# A minibinder for the luciferase family protein of *Natrinema soli*

The target was a luciferase family protein from *Natrinema soli*.

Target sequence: MQSERHGEKRYYETMTTEDHQHETYLEQVTETVSSWPGIVTDEGRFSSTTFRVEDRDIGHIHSWGPVDIGYPQALRKQLIAEGETGEHHVVSDRATTFHVEAAADVEQAVTLFRLSYLYQVLVLQSHGGVDAELAAIDVSDELASMDVSEDIRAILEDIRSR

Starting binder, 85 residues: KKKDDDDDEDGEAREWRLALFYMYLMEIMHSPDFENYSKFQQRNVRDAIDDIEEYRKEKNYTKEERKEYFFMFKDQYERVIKRLQ

Co-folded model of the target and the binder:
Amino acid sequence: MQSERHGEKRYYETMTTEDHQHETYLEQVTETVSSWPGIVTDEGRFSSTTFRVEDRDIGHIHSWGPVDIGYPQALRKQLIAEGETGEHHVVSDRATTFHVEAAADVEQAVTLFRLSYLYQVLVLQSHGGVDAELAAIDVSDELASMDVSEDIRAILEDIRSR
Amino acid sequence: KKKDDDDDEDGEAREWRLALFYMYLMEIMHSPDFENYSKFQQRNVRDAIDDIEEYRKEKNYTKEERKEYFFMFKDQYERVIKRLQ
């Protein structure tokens, strides 16, 4: 399910201020991630919105706030060690969970999805046959402009140079 | 003994707890007060119910998968209930 900008949302008189803010946060994350080149947004299982680029999963966000993203092990370990995201409720060497609860969490969730997206773009670029739009993405330049640690950049640069 | 297969005993307990989450969410949804909750709160309750029902349709989950989904439903339930307060 996708939401457009809500010119009519004010007709929902029963929403509290906190509820409106949470719905807005989820919409901001979804709208931003959906706007990226090559992203396909779908309804997923268990009240989730899923994102993928071609057939590669970027992650998903549930209607109650969790953002579940899989990363390669080195990236996952570093992000968790930095406190940027958390372990998934399931023991997995790729899974993370981050909870969108406040305004600052929107930017963080977008950053986490962006890392997953750029990783998947690197993989697609390495295999060839990628759409021109995706081939044109300069992942190194994108990482340099992101608010992520040098350790995170180094891990993705190492993956790129393989 | 079944210590090396404690998932059977813990799995039954987790499924019983999931049934209790479901029953309470259904009670909330059918209560006269439900219409007074915000649309976001009502959506969260309905989604939690629908998600448990979706889970129940699949019979081929492994023991590990059932454990994984239980913790997902528990987190959902706790947040939904907290937001009703």

Every structure and every verdict on binding in what follows was computed, a judgment of predicted interface quality with no experiment behind it.

## W64 and the F46–S47 stretch

The first candidate carried one swap in the binder's helix 3, Q to L at position 76. It was far inferior by the score, so the starting design remained the parent sequence. In that parent, the binder's Q76 lay against the target's W64. With L76 the model gave no dependable placement, so there were no new contacts to read. Leucine is similar in size to glutamine but has no polar group, and losing that polarity beside W64 may have been the problem.

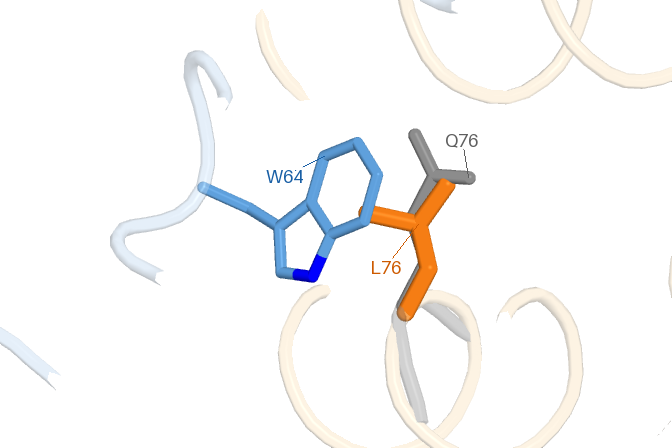
Q to L at position 76, laid onto the earlier design's pose, with the old side chain in gray, the new one in orange and the target's W64 in blue. These views use one predicted model apiece and draw its polar contacts as dashes; a bond that most other predictions lack is treated as absent in the text.

The second candidate moved to helix 2, with D to M at position 51. It was predicted to bind far more weakly, and the parent sequence stayed as it was. The binder's D51 had been busy: it packed against the target's F46 and hydrogen-bonded to S47, through both that residue's side chain and its backbone. Methionine can fill space, but its side chain is a poor hydrogen-bonding partner. The likely cost was those polar contacts, though the model offered no trustworthy pose to confirm it.

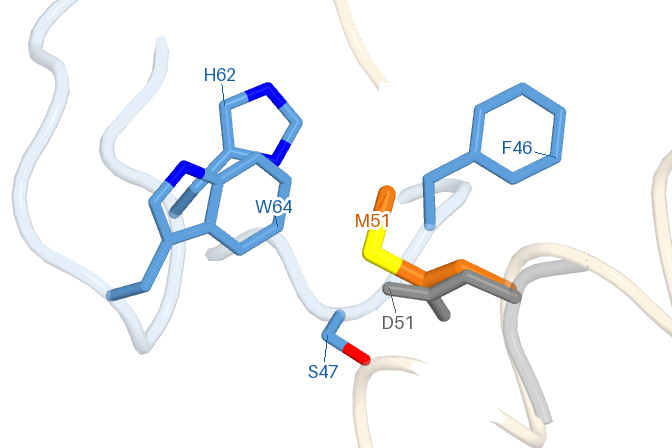
D to M at position 51, laid onto the earlier design's pose, with the target's F46, S47, H62 and W64.

## Helix 1, clear of the target

Next came D to K at position 10, in the binder's helix 1. This candidate was superior by the score and became the new parent sequence. Yet neither D10 nor K10 held any steady contact with the target, so the contacts don't explain the gain. One possibility is charge acting at a distance: the target has many more acidic residues than basic ones, and this swap replaced a negative charge with a positive one.

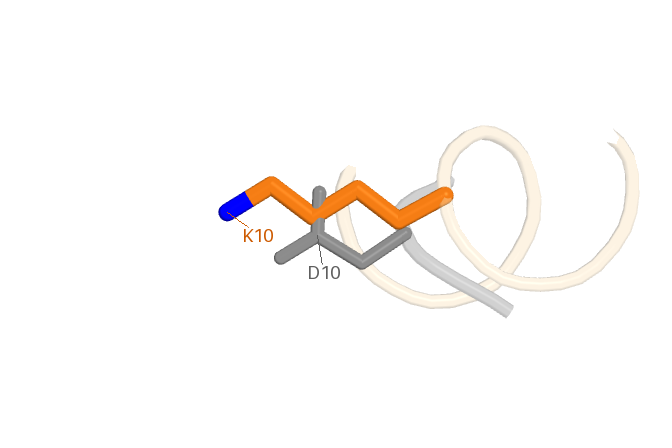
D to K at position 10, where no target residue is close enough to be drawn.

Three residues along, the next candidate had A to K at position 13. It too scored above its parent and was carried forward, so the parent sequence now held both K10 and K13. Again, neither the old side chain nor the new one steadily touched the target. The same tentative reading applies, since the swap added a positive charge to a binder facing an acidic protein, but no contact demonstrates it.

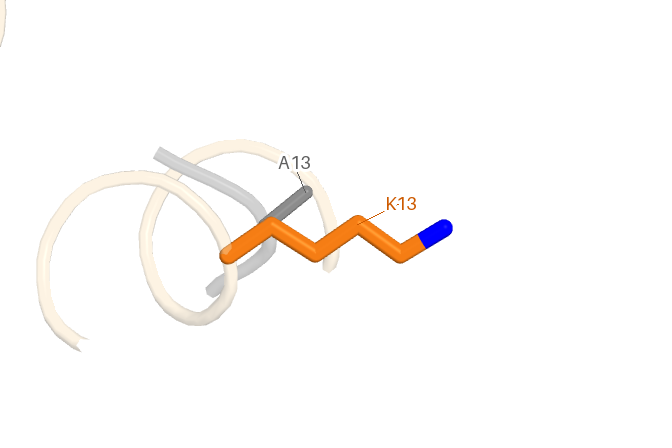
A to K at position 13, where no target residue is close enough to be drawn.

## W64, S47 and H89

Back in helix 3, a candidate tested Q to F at position 76. It was expected to be a far weaker binder, and the parent sequence held. Q76 had again been resting on the target's W64, and F76 again left the model without a pose it could stand behind. On paper, an aromatic ring next to tryptophan sounds attractive. But phenylalanine, like the leucine tried earlier, lacks glutamine's polar amide, and both swaps fared very badly. That pattern suggests the spot favors a polar side chain.

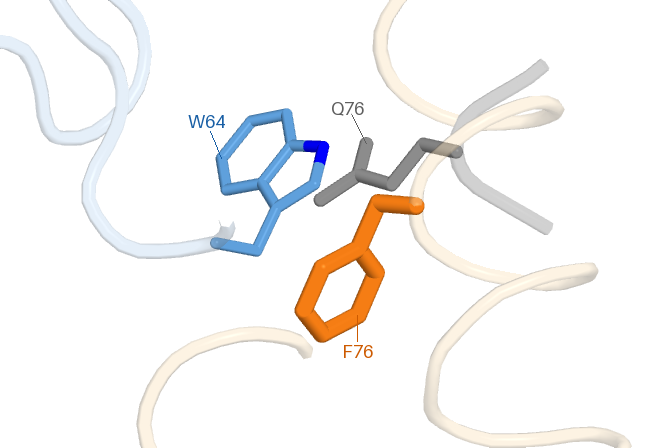
Q to F at position 76, with the target's W64.

Position 51 in helix 2 came up again, this time as D to F. The swap was predicted to impair binding severely, and it was not kept. D51 still packed on the target's F46 and hydrogen-bonded to the side chain and backbone of S47. Phenylalanine could in principle have met F46 ring to ring, but it has nothing to offer S47 as a hydrogen-bonding partner. No reliable pose emerged, so the loss of polar contacts is an inference, one that fits the methionine result as well.

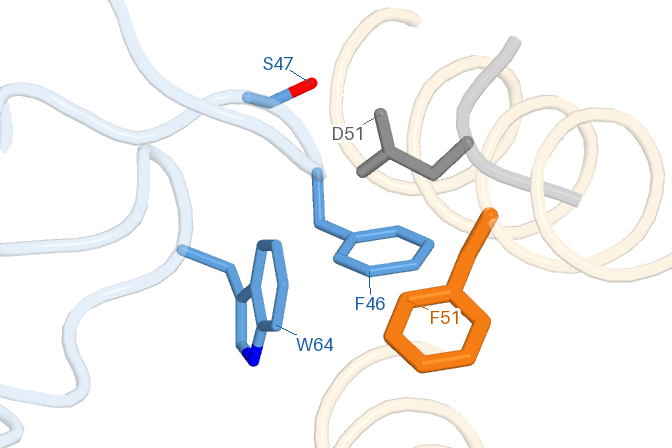
D to F at position 51, with the target's F46, S47 and W64.

The next candidate had F to R at position 71, in helix 3. It came out about level with its parent, which therefore stayed in place. F71 had packed against the target's H89; R71 instead hydrogen-bonded to the backbone of H89. Elsewhere, the binder's D75 lost its hydrogen bond to W64. One kind of contact replaced another while a neighbor gave something up, which may be why the score hardly moved.

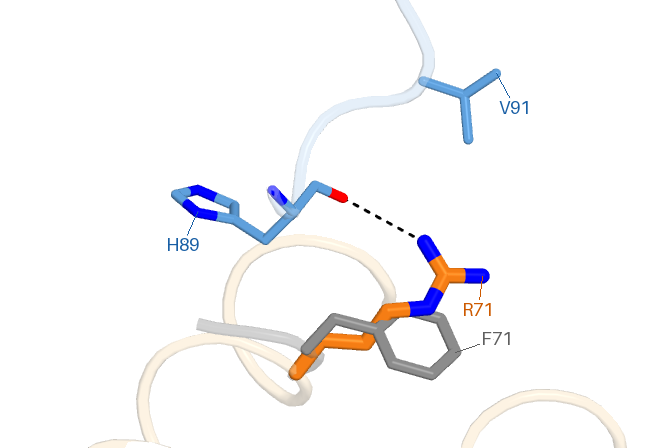
F to R at position 71, with the target's H89 and V91.

## Helix 2 from H22 to S63

At the start of helix 2, a candidate carried F to S at position 40. It ranked far below its parent and was dropped. The binder's F40 had packed on the target's H22 and E23. Serine is small and has no aromatic ring, so it probably left much of that surface uncovered. The prediction gave no confident arrangement for S40, so its actual contacts remain unknown.

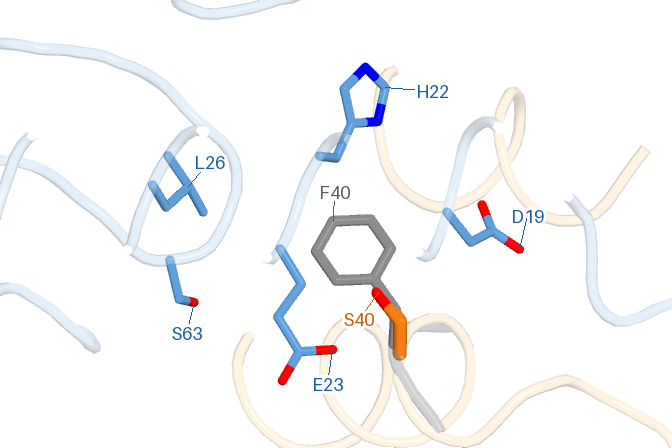
F to S at position 40, laid onto the earlier design's pose, with the target's D19, H22, E23, L26 and S63.

Then two swaps arrived together, both in helix 2: N to Q at position 44 and D to N at position 51. The pair was predicted to bind more tightly and became the new parent sequence. N44 had only grazed the target's S63 and W64, whereas Q44 hydrogen-bonded to the backbone of S63 and packed on W64. N51 kept the packing on F46 and the hydrogen bonds to S47, and added one to the backbone of F46. Glutamine's extra length may have helped it reach, and asparagine stayed polar while shedding a charge. Because the swaps were made together, the gain can't be divided between them.

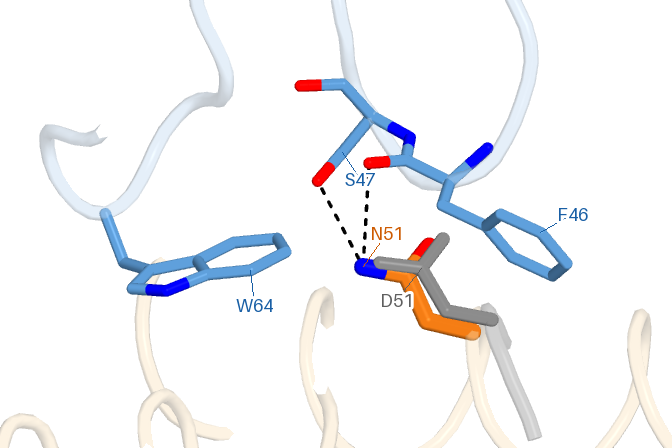
D to N at position 51, with the target's F46, S47 and W64.

## From R45 across to E101

Another double candidate combined E to L at position 54, in helix 2, with R to K at position 79, in helix 3. It was inferior by the score, and neither swap was kept. E54 had packed on the target's R45 and F46 and hydrogen-bonded to the backbone of F46; L54 kept only the packing on F46. K79 held on to R79's hydrogen bond to H99 and its salt bridge with E101, but lost the packing on H99. The binder's Y69 also lost a hydrogen bond to R45. Removing a negative charge near R45 is a plausible cost, but the pairing leaves the blame unassigned.

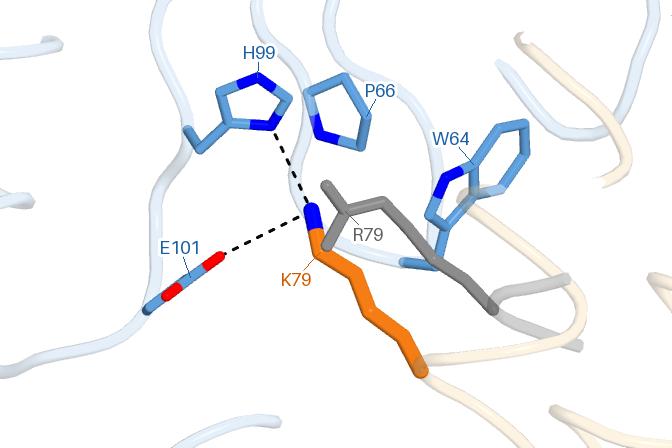
R to K at position 79, with the target's W64, P66, H99 and E101.

The next candidate also paired two swaps, both in binder loops: N to K at position 36 and E to L at position 58. Its predicted binding was essentially unchanged, and the parent sequence remained. Neither original residue had a steady contact with the target. Afterward K36 just brushed Y11 and L58 just brushed R45. Such faint contacts are in keeping with a flat result, although two small opposing effects could also have canceled out.

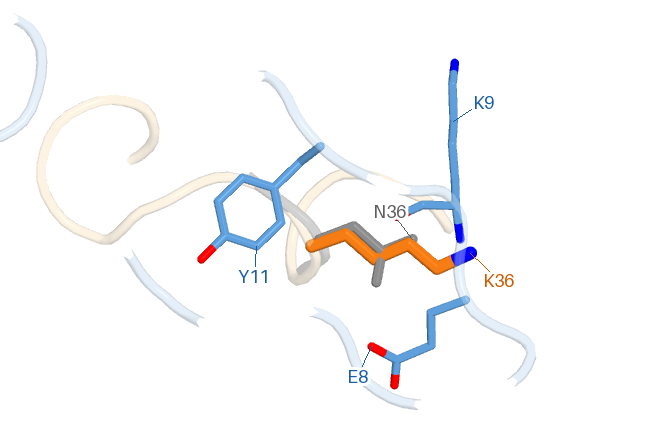
N to K at position 36, with the old binder laid onto the new pose and the target's E8, K9 and Y11.

In helix 3, E to D at position 68 followed. This candidate scored on a par with its parent, so nothing was carried forward. Both E68 and D68 packed on the target's V90, and at both the binder's own backbone hydrogen-bonded to H89. The swap shortened the side chain but preserved its negative charge, which fits the small effect. The binder's R83 did lose its salt bridge with E101, without any clear penalty in the score.

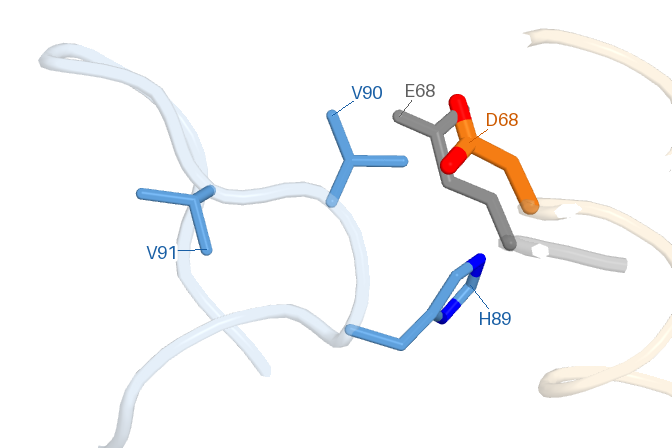
E to D at position 68, with the target's H89, V90 and V91.

## Position 40 beside D19, H22 and E23

F to S at position 40 now returned, tested against a parent that had since gained Q44 and N51. It again scored below the parent and was rejected, though the drop was less severe than before. This time there was a pose to examine. F40 had packed on the target's D19, H22 and E23; S40 still touched D19 and E23 but no longer packed on H22. The missing aromatic bulk is the likeliest reason, and it agrees with the earlier serine result.

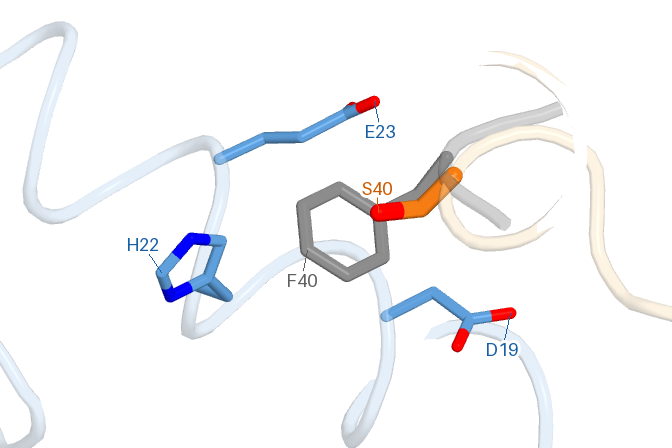
F to S at position 40, with the target's D19, H22 and E23.

The following candidate made a gentler change at the same place, F to Y at position 40. It was predicted to improve binding and became the new parent sequence. Y40 kept all of F40's packing on D19, H22 and E23, and gained a hydrogen bond to H22. Tyrosine is in effect phenylalanine with a hydroxyl group added, so the extra polar contact is a reasonable explanation. As the only swap in this candidate, it can be credited with the gain.

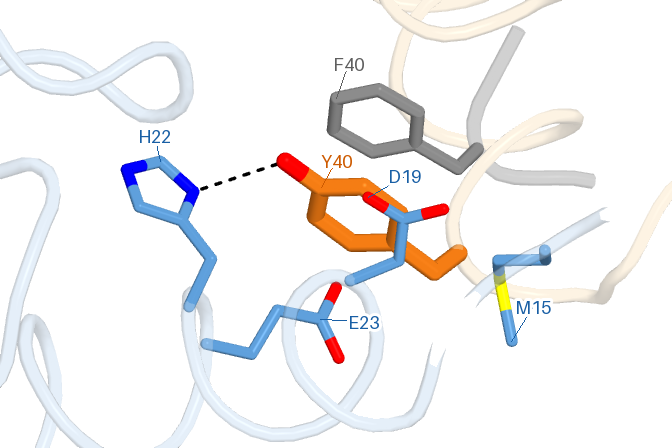
F to Y at position 40, with the target's M15, D19, H22 and E23.

Next, Y to F at position 40 was combined with E to A at position 68. The candidate was expected to be a weaker binder, and the parent sequence kept Y40 and E68. F40 lost the hydrogen bond to H22 along with the packing on D19 and E23, leaving only its packing on H22. A68, for its part, still packed on V90. The loss of tyrosine's hydroxyl probably contributed, given the previous comparison, but what alanine did on its own can't be told from this pair.

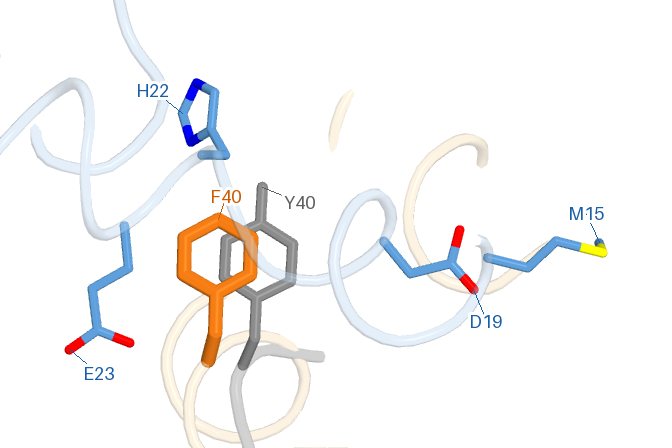
Y to F at position 40, with the target's M15, D19, H22 and E23.

## F46 between helices 2 and 3

In helix 3, a candidate brought M to V at position 72. It was inferior by the score, and M72 stayed. The methionine had packed on both F46 and W64 of the target; the valine reached only W64. In helix 2, the binder's E54 also lost its packing on R45. Valine is shorter than methionine, so the simplest inference is that it could not cover both aromatic residues.

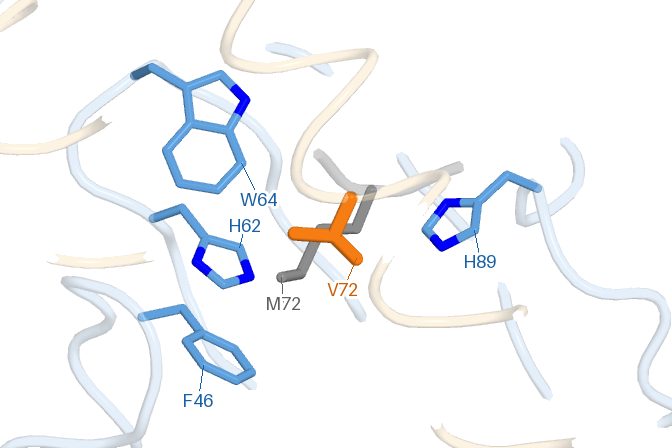
M to V at position 72, with the target's F46, H62, W64 and H89.

One more candidate returned to helix 2, with N to A at position 51. It was predicted to bind more weakly, and the parent sequence was left unchanged. N51 had hydrogen-bonded to the backbone of both F46 and S47 and to the side chain of S47, besides packing on F46. A51 kept only the packing. Alanine's side chain cannot form hydrogen bonds, and since this swap came alone, it gives the clearest sign that the polar group at position 51 mattered to the prediction.

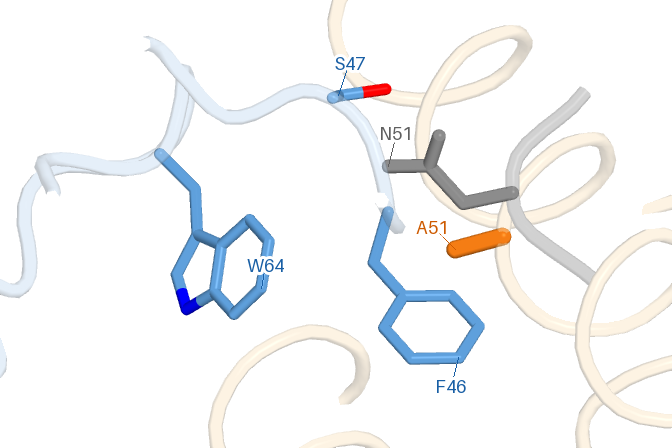
N to A at position 51, with the target's F46, S47 and W64.

That left the parent sequence with Y40 as the best design overall. It differed from the starting binder by five swaps, K10, K13, Y40, Q44 and N51, and was predicted to bind far more tightly.

Final binder: KKKDDDDDEKGEKREWRLALFYMYLMEIMHSPDFENYSKYQQRQVRDAIDNIEEYRKEKNYTKEERKEYFFMFKDQYERVIKRLQ

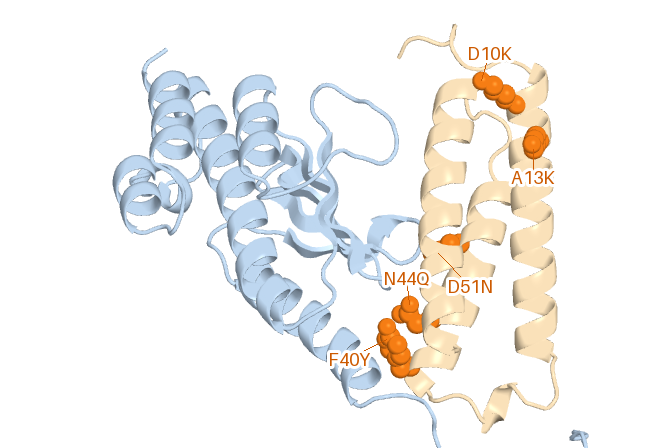
The whole final complex, with the target in pale blue, the binder in pale orange, and the side chains that differ from the start shown as orange spheres.

## What this target wants from a binder

The predictions favor two binder helices sharing the work around the target's F46 and W64. In helix 2, position 51 calls for a compact polar side chain that can hydrogen-bond at F46 and S47. Asparagine was carried forward and aspartate served before it, while methionine, phenylalanine and alanine all lost ground. Whether asparagine itself beats aspartate is unsettled, because it arrived with Q44. Glutamine at position 44 is likewise a promising choice for S63, but not an isolated one.

At position 40, the predictions favor an aromatic side chain against D19, H22 and E23, ideally tyrosine, whose hydroxyl can also engage H22. Serine was a poor substitute both times.

In helix 3, position 76 is best left as a polar glutamine beside W64, since leucine and phenylalanine both failed badly. Position 72 wants a side chain long enough to cover F46 and W64, as methionine does and valine did not. Keeping E54 near R45 and F46, and R79 near H99 and E101, is the cautious choice, as those two were only ever changed together.

Some positions looked forgiving. Position 71 accepted phenylalanine or arginine beside H89, and position 68 accepted glutamate or aspartate beside V90, with alanine there still unresolved. Swapping positions 36 and 58 together brought no visible benefit.

Finally, lysines at positions 10 and 13 were favored without touching the target. Positive charge facing an acidic protein may be the reason, but that remains a guess. The main thing to avoid is trading a polar side chain that is already hydrogen-bonding for a greasy one simply because an aromatic residue sits nearby.